Side-chain substitutions in a minibinder for a blue copper protein

The target, a blue (type 1) copper domain-containing protein from Alphaproteobacteria: MNTSTGPHKCAMRGAFLIATAVTLAEPSARADEMVAVVLADKGMESMRMELSTMQIKPGKVTFNVTNTSQSLVHEFVVVKSDKPIESLLYNEDEKEIKEDALEVVNEIEDIEPGKSGTLTVNLEPGSYILLCNKAGHFKAGMVSHLTVIE

The starting binder, 94 residues long: MSPDERLGEEIIRLIGGVRPEDAEKFRAKVREFAGRPVFHAALRDVLAALAAGELRRVAEEQMRRAEGLPPEDQRAVYALFDRVLKMRKRARRQ

A model of the two together, with the target as the first chain:
């Protein structure tokens, strides 16, 4: 059974094509970023969020968040925003930032006193606001900035 | 069911429309702190505040006053109001 339609074979007619192309694989993606976050308070009116770095590269980042409070539950909300903190819409009755007006990337909802939590997200380049939105905590100072830049 | 657990169930009922997962997190806090006098008093304050439509104001006042308490009592008061405020915020309207 012959299915060949080649009227003239050129395969072995003196053409040895030895093409050795060595293509190196592209370097792997950047290493993951890690940001240590400390949530601290001294009563209901004095709160602080401290970051190990305020600038990271884009991509996968892990936040290691430790609540050092002796008594308060905190949360950790990652918001993509380039707005000044003072311009965020605030609900005076609930004492919280209006989250439905924000681009919330992800959050750790409850971090008990003395406990830690981790949050891993993929962050695009841009500006981010990190905050606790428990009633009154944002106004007490539980807020920080993070810049994601190439 | 302990007296604090009974007060806790009444709180869930008064809020209404409480999501099951939020109710369970609240019940866990009630079990954790049941038997503490400050926690019992705080549960009663929540009930009265809900009945009066004043939960936010009472929560803010009571959490501020709790700053003068020992840390374990502060944890009890703060955990209570944190859970109650979350249950109310997330409850479905009837």
């Amino acid at each position: 059974m012959n299915t060949s339609t080649g009227p003239h074979k050129c395969a072995m007619r003196g053409a040895f094509l030895i093409a050795t192309a060595v293509t190196l694989a592209e370097p792997s993606a950047r290493a993951d970023e890690m940001v240590a976050v400390v949530l601290a308070d001294k009563g209901m009116e004095s709160m602080r969020m401290e970051l190990s770095t305020m600038q990271i590269k884009p991509g996968k980042v892990t936040f290691n968040v430790t609540n050092t409070s002796q008594s308060l539950v905190h949360e950790f909300v990652v918001v993509k925003s380039d707005k000044p903190i003072e311009s965020l819409l605030y609900n005076e009755d609930e004492k919280e930032i209006k989250e439905d007006a924000l681009e919330v990337v992800n959050e750790i909802e409850d971090i008990e006193p003395g406990k830690s939590g981790t949050l891993t997200v993929n962050l695009e380049p841009g500006s981010y606001i990190l905050l606790c939105n428990k009633a009154g905590h944002f106004k007490a100072g539980m807020v920080s900035h993070l810049t994601v830049i190439e | 069911m302990s007296p604090d657990e009974r007060l806790g169930e009444e709180i869930i009922r008064l809020i209404g429309g409480v999501r099951p997962e939020d109710a369970e997190k609240f019940r866990a806090k009630v079990r954790e702190f049941a038997g503490r006098p400050v926690f019992h008093a705080a549960l009663r304050d929540v009930l009265a505040a809900l009945a009066a439509g004043e939960l936010r104001r009472v929560a803010e006042e009571q959490m501020r006053r709790a700053e003068g308490l020992p840390p374990e009592d502060q944890r009890a008061v703060y955990a209570l109001f944190d859970r109650v405020l979350k249950m109310r915020k997330r409850a479905r309207r009837q």

The site consists mostly of target loops. Binder helices 4 and 5 lie against target G43, M44 and Q70 to L72, while charged binder side chains meet target E94, E96, E109, D110, E112 and K134. All structures and binding effects here are model predictions, with no experiment behind them. Each candidate is compared with the parent sequence, the best design up to that point.

Candidate 1. The substitution is D to N at position 82, in helix 5, where the aspartate forms a salt bridge with target K134 near target D110. Predicted recognition of the target is far poorer than in the parent sequence. No reliable binding pose emerges. Asparagine is similar in size but neutral, which suggests that the charge matters.

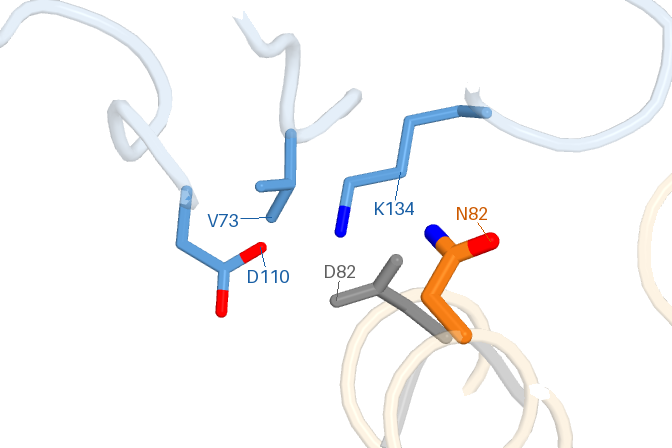
D to N at position 82, with the old side chain gray, the new one orange and target V73, D110 and K134 blue. Here and below, any dashes link polar atoms that lie close in one sampled model; the text counts only contacts that most of the models share.

Candidate 2. K to R at position 29, in helix 2, replaces a lysine paired with target E112. Binding drops sharply, per the model. Arginine keeps that salt bridge, and although binder K86 loses its bridge to target D110, the contacts do not readily explain so large a fall.

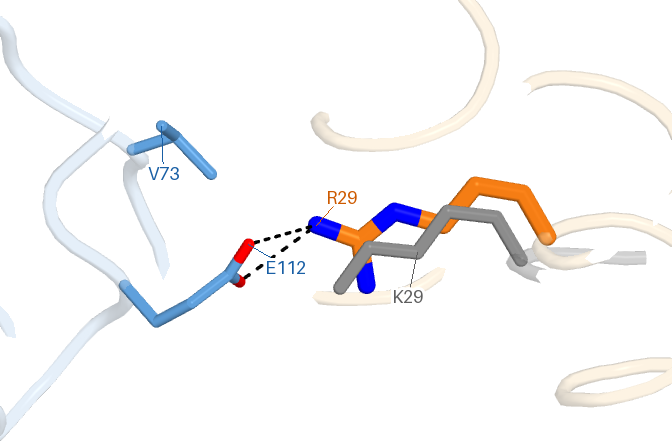
K to R at position 29, with target V73 and E112.

Candidate 3. K to E at position 29 comes with E to L at position 60, in helix 4. The lysine pairs with target E112, and the glutamate only grazes target K95. Together they greatly weaken predicted binding. The model finds no convincing pose. Repulsion between binder E29 and target E112 is plausible, but neither substitution is tested alone.

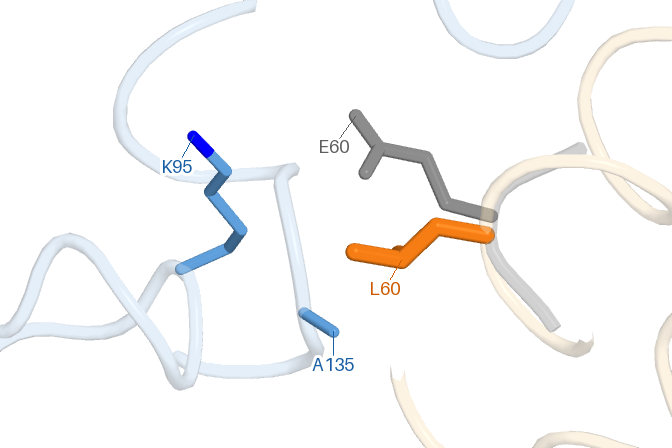
E to L at position 60, with target K95 and A135.

Candidate 4. K to Y at position 29 accompanies K to R at position 86, in helix 5. The first lysine pairs with target E112, the second with target E109 and D110. Afterward, computed affinity is much lower. The tyrosine hydrogen-bonds to E112 and the arginine keeps both bridges, while binder K25 loses target E109. Either substitution could be responsible.

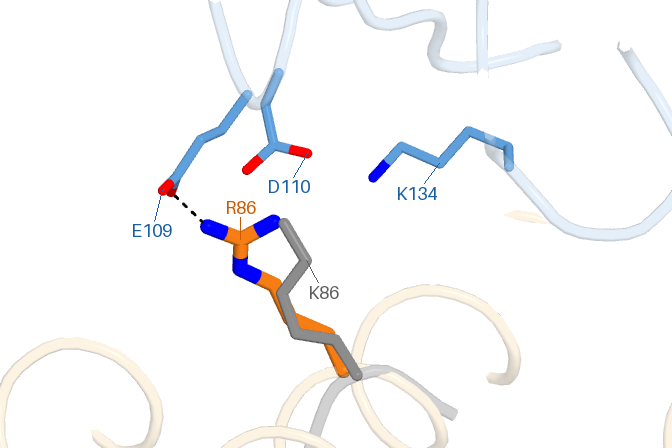
K to R at position 86, with target E109, D110 and K134.

Candidate 5. Under D to Q at position 82, which replaces the partner of target K134, modelled affinity moves far downward. Glutamine rests against target V73 and hydrogen-bonds to its backbone, apparently a poor trade for the salt bridge.

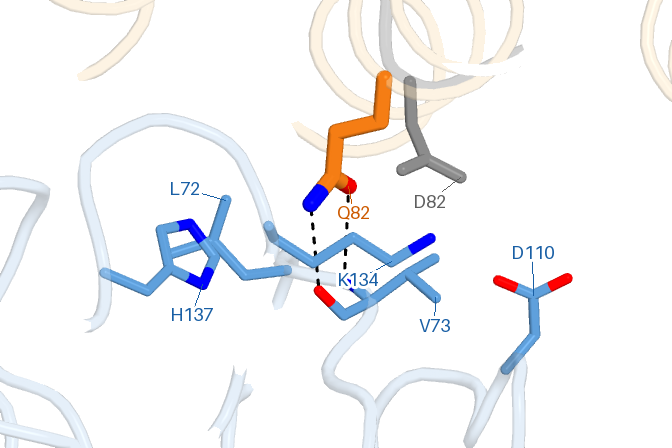
D to Q at position 82, with target V73, D110 and K134.

Candidate 6. Q to T at position 74, in helix 5, replaces a glutamine that packs against and hydrogen-bonds to target S71. Predicted recognition is poorer than in the parent sequence. Threonine scarcely reaches the serine, so it is probably too short.

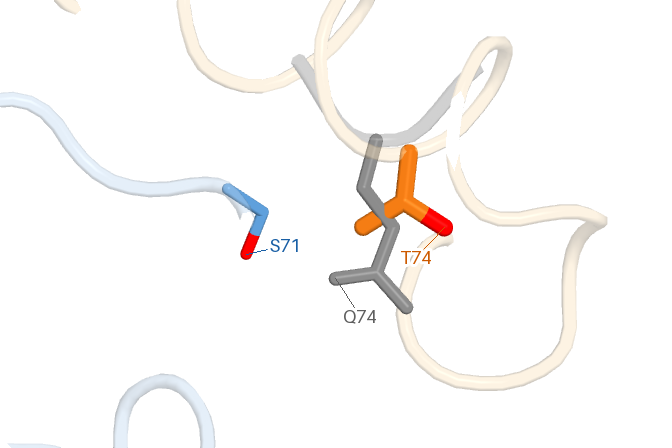
Q to T at position 74, with target S71.

Candidate 7. The substitution is R to S at position 75, in helix 5. The arginine hydrogen-bonds to the backbone of target Q70 and lies against Q70, S71 and P113. Binding drops, per the model. Serine only brushes these residues, likely lacking the reach for either the bond or the packing.

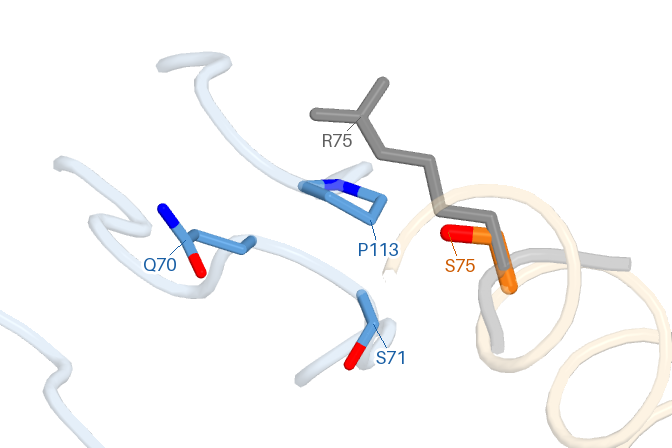
R to S at position 75, with target Q70, S71 and P113.

Candidate 8. E to K at position 67, in helix 4, replaces a glutamate that sits against target G43 and M44 and hydrogen-bonds to the M44 backbone. This weakens predicted binding. Lysine trades those contacts for a salt bridge with target E45, which seems to be worth less than the close fit to the backbone.

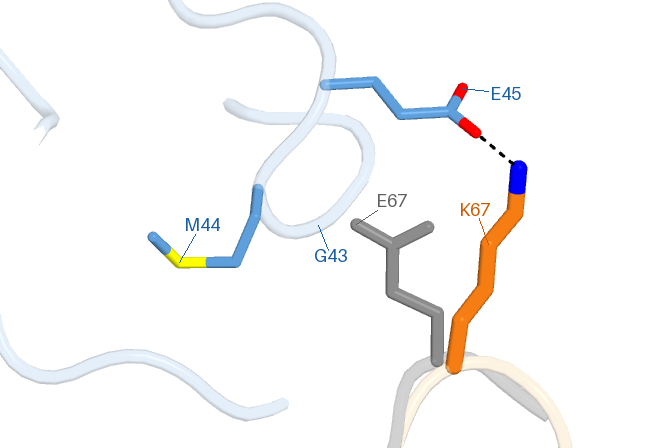
E to K at position 67, with target G43, M44 and E45.

Candidate 9. R to P at position 75 replaces the arginine bonded to the target Q70 backbone. Expected affinity is much lower. Proline packs only against target S71, and neighboring binder Q74 loses its hold on that serine. Proline may distort the helix as well as removing the bond.

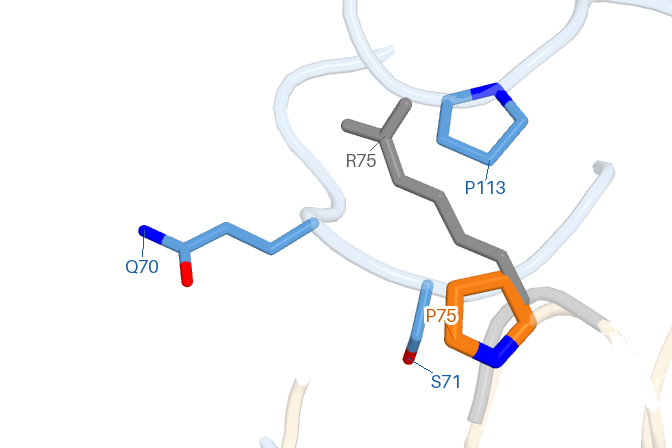
R to P at position 75, with target Q70, S71 and P113.

Candidate 10. P to I at position 71, in helix 5, replaces a proline in faint contact with target Q70 and S71. Modelled affinity moves upward. Isoleucine packs against Q70, and its larger nonpolar surface probably fills space that proline leaves open. This candidate becomes the parent sequence.

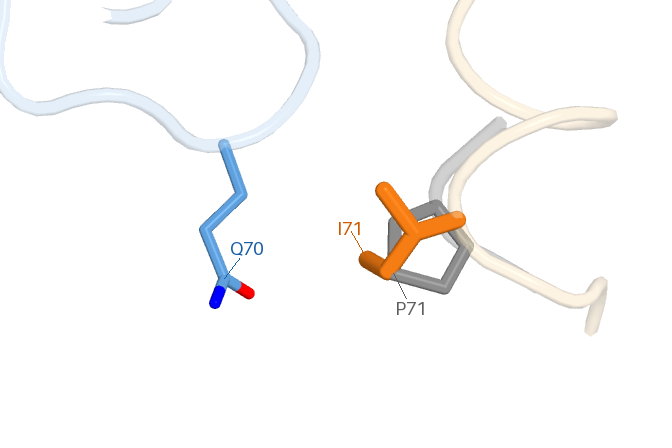
P to I at position 71, with target Q70.

Candidate 11. R to K at position 83, in helix 5, replaces an arginine paired with target D110. Predicted recognition is about equal to that of the parent sequence. Lysine keeps the bridge, so either positive side chain seems to serve. The parent sequence retains arginine.

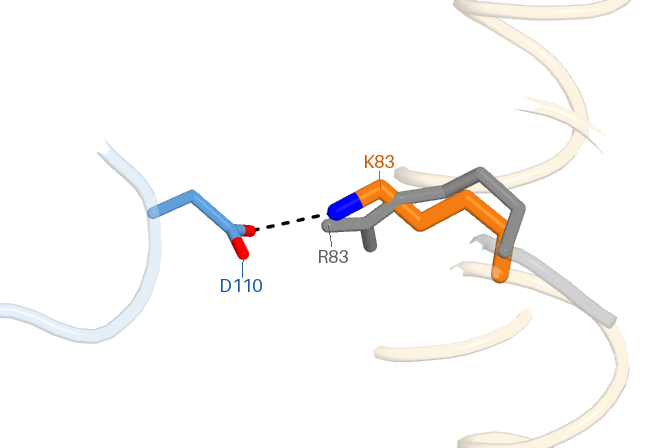
R to K at position 83, with target D110.

Candidate 12. With D to Y at position 82, again replacing the partner of target K134, binding drops steeply, per the model. Tyrosine packs against target V73 and K134 and hydrogen-bonds to target H137. These contacts apparently cannot replace the negative charge.

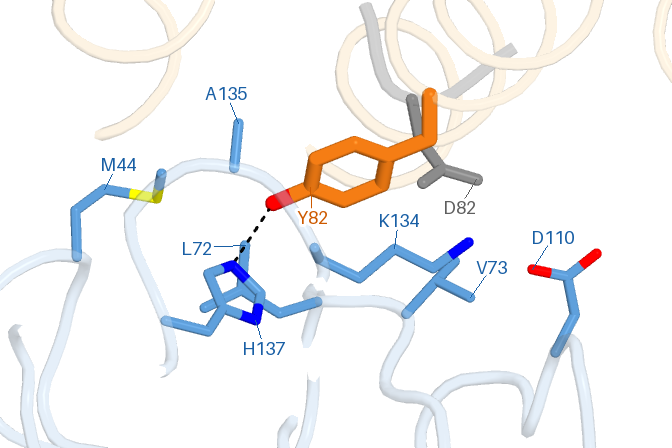
D to Y at position 82, with target V73, K134 and H137.

Candidate 13. D to M at position 82 comes with K to S at position 86. The old residues pair with target K134 and with target E109 and D110, respectively. The combination greatly weakens predicted binding. Methionine merely rests against K134, and serine makes no lasting contact. The lost salt bridges are a likely cause, though each position's share is unknown.

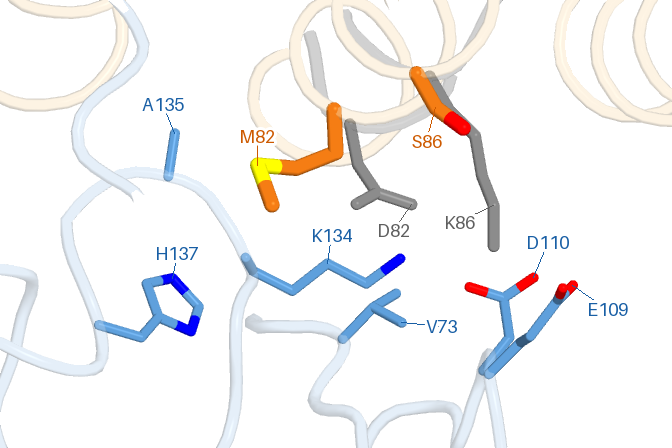
D to M at position 82 and K to S at position 86, with target E109, D110 and K134.

Candidate 14. R to A at position 92, in helix 5, replaces an arginine with no persistent target contact. Computed affinity is about the same. Alanine makes no such contact either, so little appears to be at stake in this pose. The parent sequence is kept.

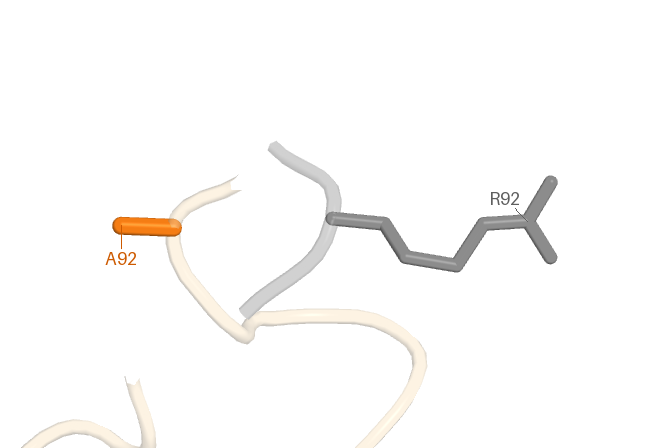
R to A at position 92, with the old binder laid onto the new pose and no target residue near enough to draw.

Candidate 15. K to Y at position 89, in helix 5, replaces a lysine that forms a salt bridge with target E96. Modelled affinity moves downward. Tyrosine lies against target E94 and E96, but a neutral ring presumably suits this acidic patch less well than a positive charge.

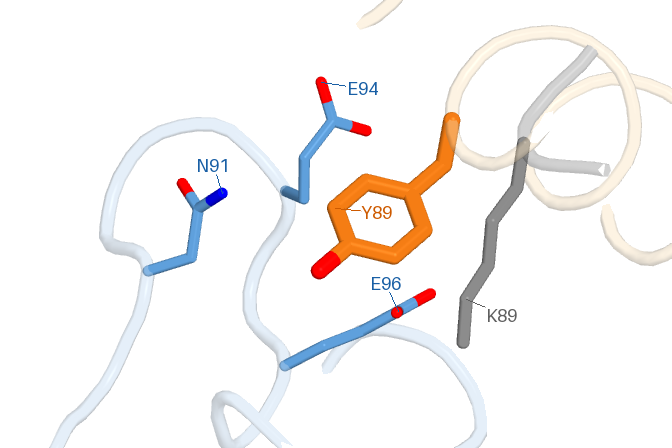
K to Y at position 89, with target N91, E94 and E96.

Candidate 16. R to H at position 75 replaces the arginine that touches target S71 and bonds to the Q70 backbone. Predicted recognition is poorer than in the parent sequence. Histidine packs against target S71 and P113 and hydrogen-bonds to target E112. Like serine and proline, it loses the Q70 bond, a likely common cause.

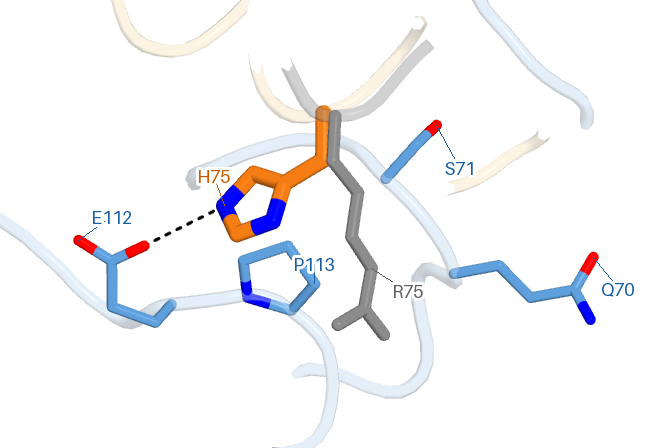
R to H at position 75, with target Q70, S71, E112 and P113.

Candidate 17. Y to H at position 78, in helix 5, replaces a tyrosine lying against target M44, S71 and L72. Binding rises, per the model. Histidine gives up M44 but keeps the other contacts and adds a hydrogen bond to S71, so a smaller polar ring may fit this loop better. Elsewhere, binder R64 gains a salt bridge with target E45, and binder R56 loses its bridge with target E94. This is the new parent sequence.

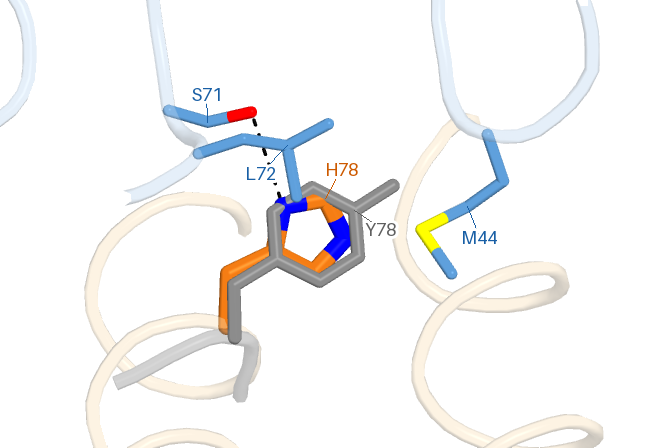
Y to H at position 78, with target M44, S71 and L72.

Candidate 18. G to R at position 17, in a loop, comes with R to M at position 56, in helix 4. The glycine has no stable target contact, while the old arginine lies against target E94 and K95, close to the lysine's like charge. Together they strengthen predicted binding. Binder R17 makes no lasting contact, M56 packs against target E94, K95 and A135, and binder R93 gains a bridge with target E96. Reduced repulsion and added packing may explain the gain, but neither substitution is tested alone. Both are carried forward.

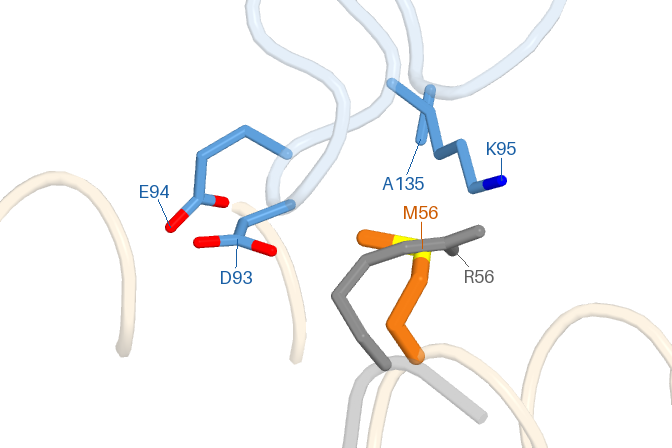
R to M at position 56, with target D93, E94, K95 and A135.

The best design carries R17, M56, I71 and H78. Its modelled interface is confident, and it is predicted to bind far better than the starting binder.

Its sequence: MSPDERLGEEIIRLIGRVRPEDAEKFRAKVREFAGRPVFHAALRDVLAALAAGELMRVAEEQMRRAEGLPIEDQRAVHALFDRVLKMRKRARRQ

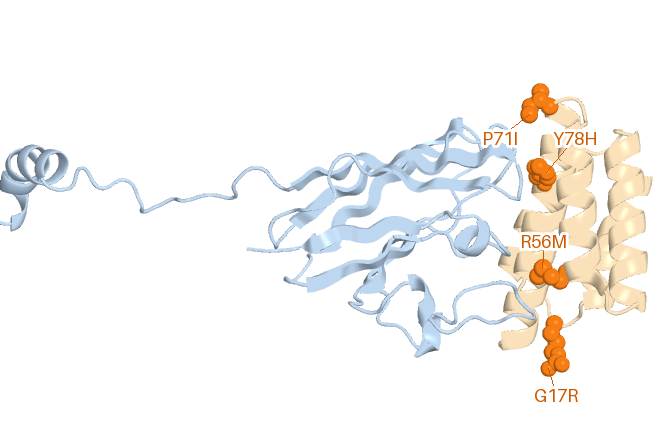
The final complex, with the target pale blue, the binder pale orange and side chains that differ from the start as orange spheres.

Against the target loop from Q70 to L72, the predictions favor nonpolar isoleucine at binder position 71 and hydrogen-bonding side chains with the right reach: glutamine at 74, arginine at 75 and histidine at 78. They also favor glutamate at 67 against the target M44 backbone and, less certainly, methionine at 56 beside target K95 and A135.

Among the charged binder positions, the predictions favor aspartate at 82 facing target K134, lysine or arginine at 83 facing D110, and lysine at 89 facing E96. Lysine is also the safest choice at 29, where even arginine fares poorly, and at 86, although that position is only changed alongside others. They argue against neutral residues at 82, shorter side chains at 74 or 75, proline at 75, and giving up an existing salt bridge at 82 or 89 for aromatic packing.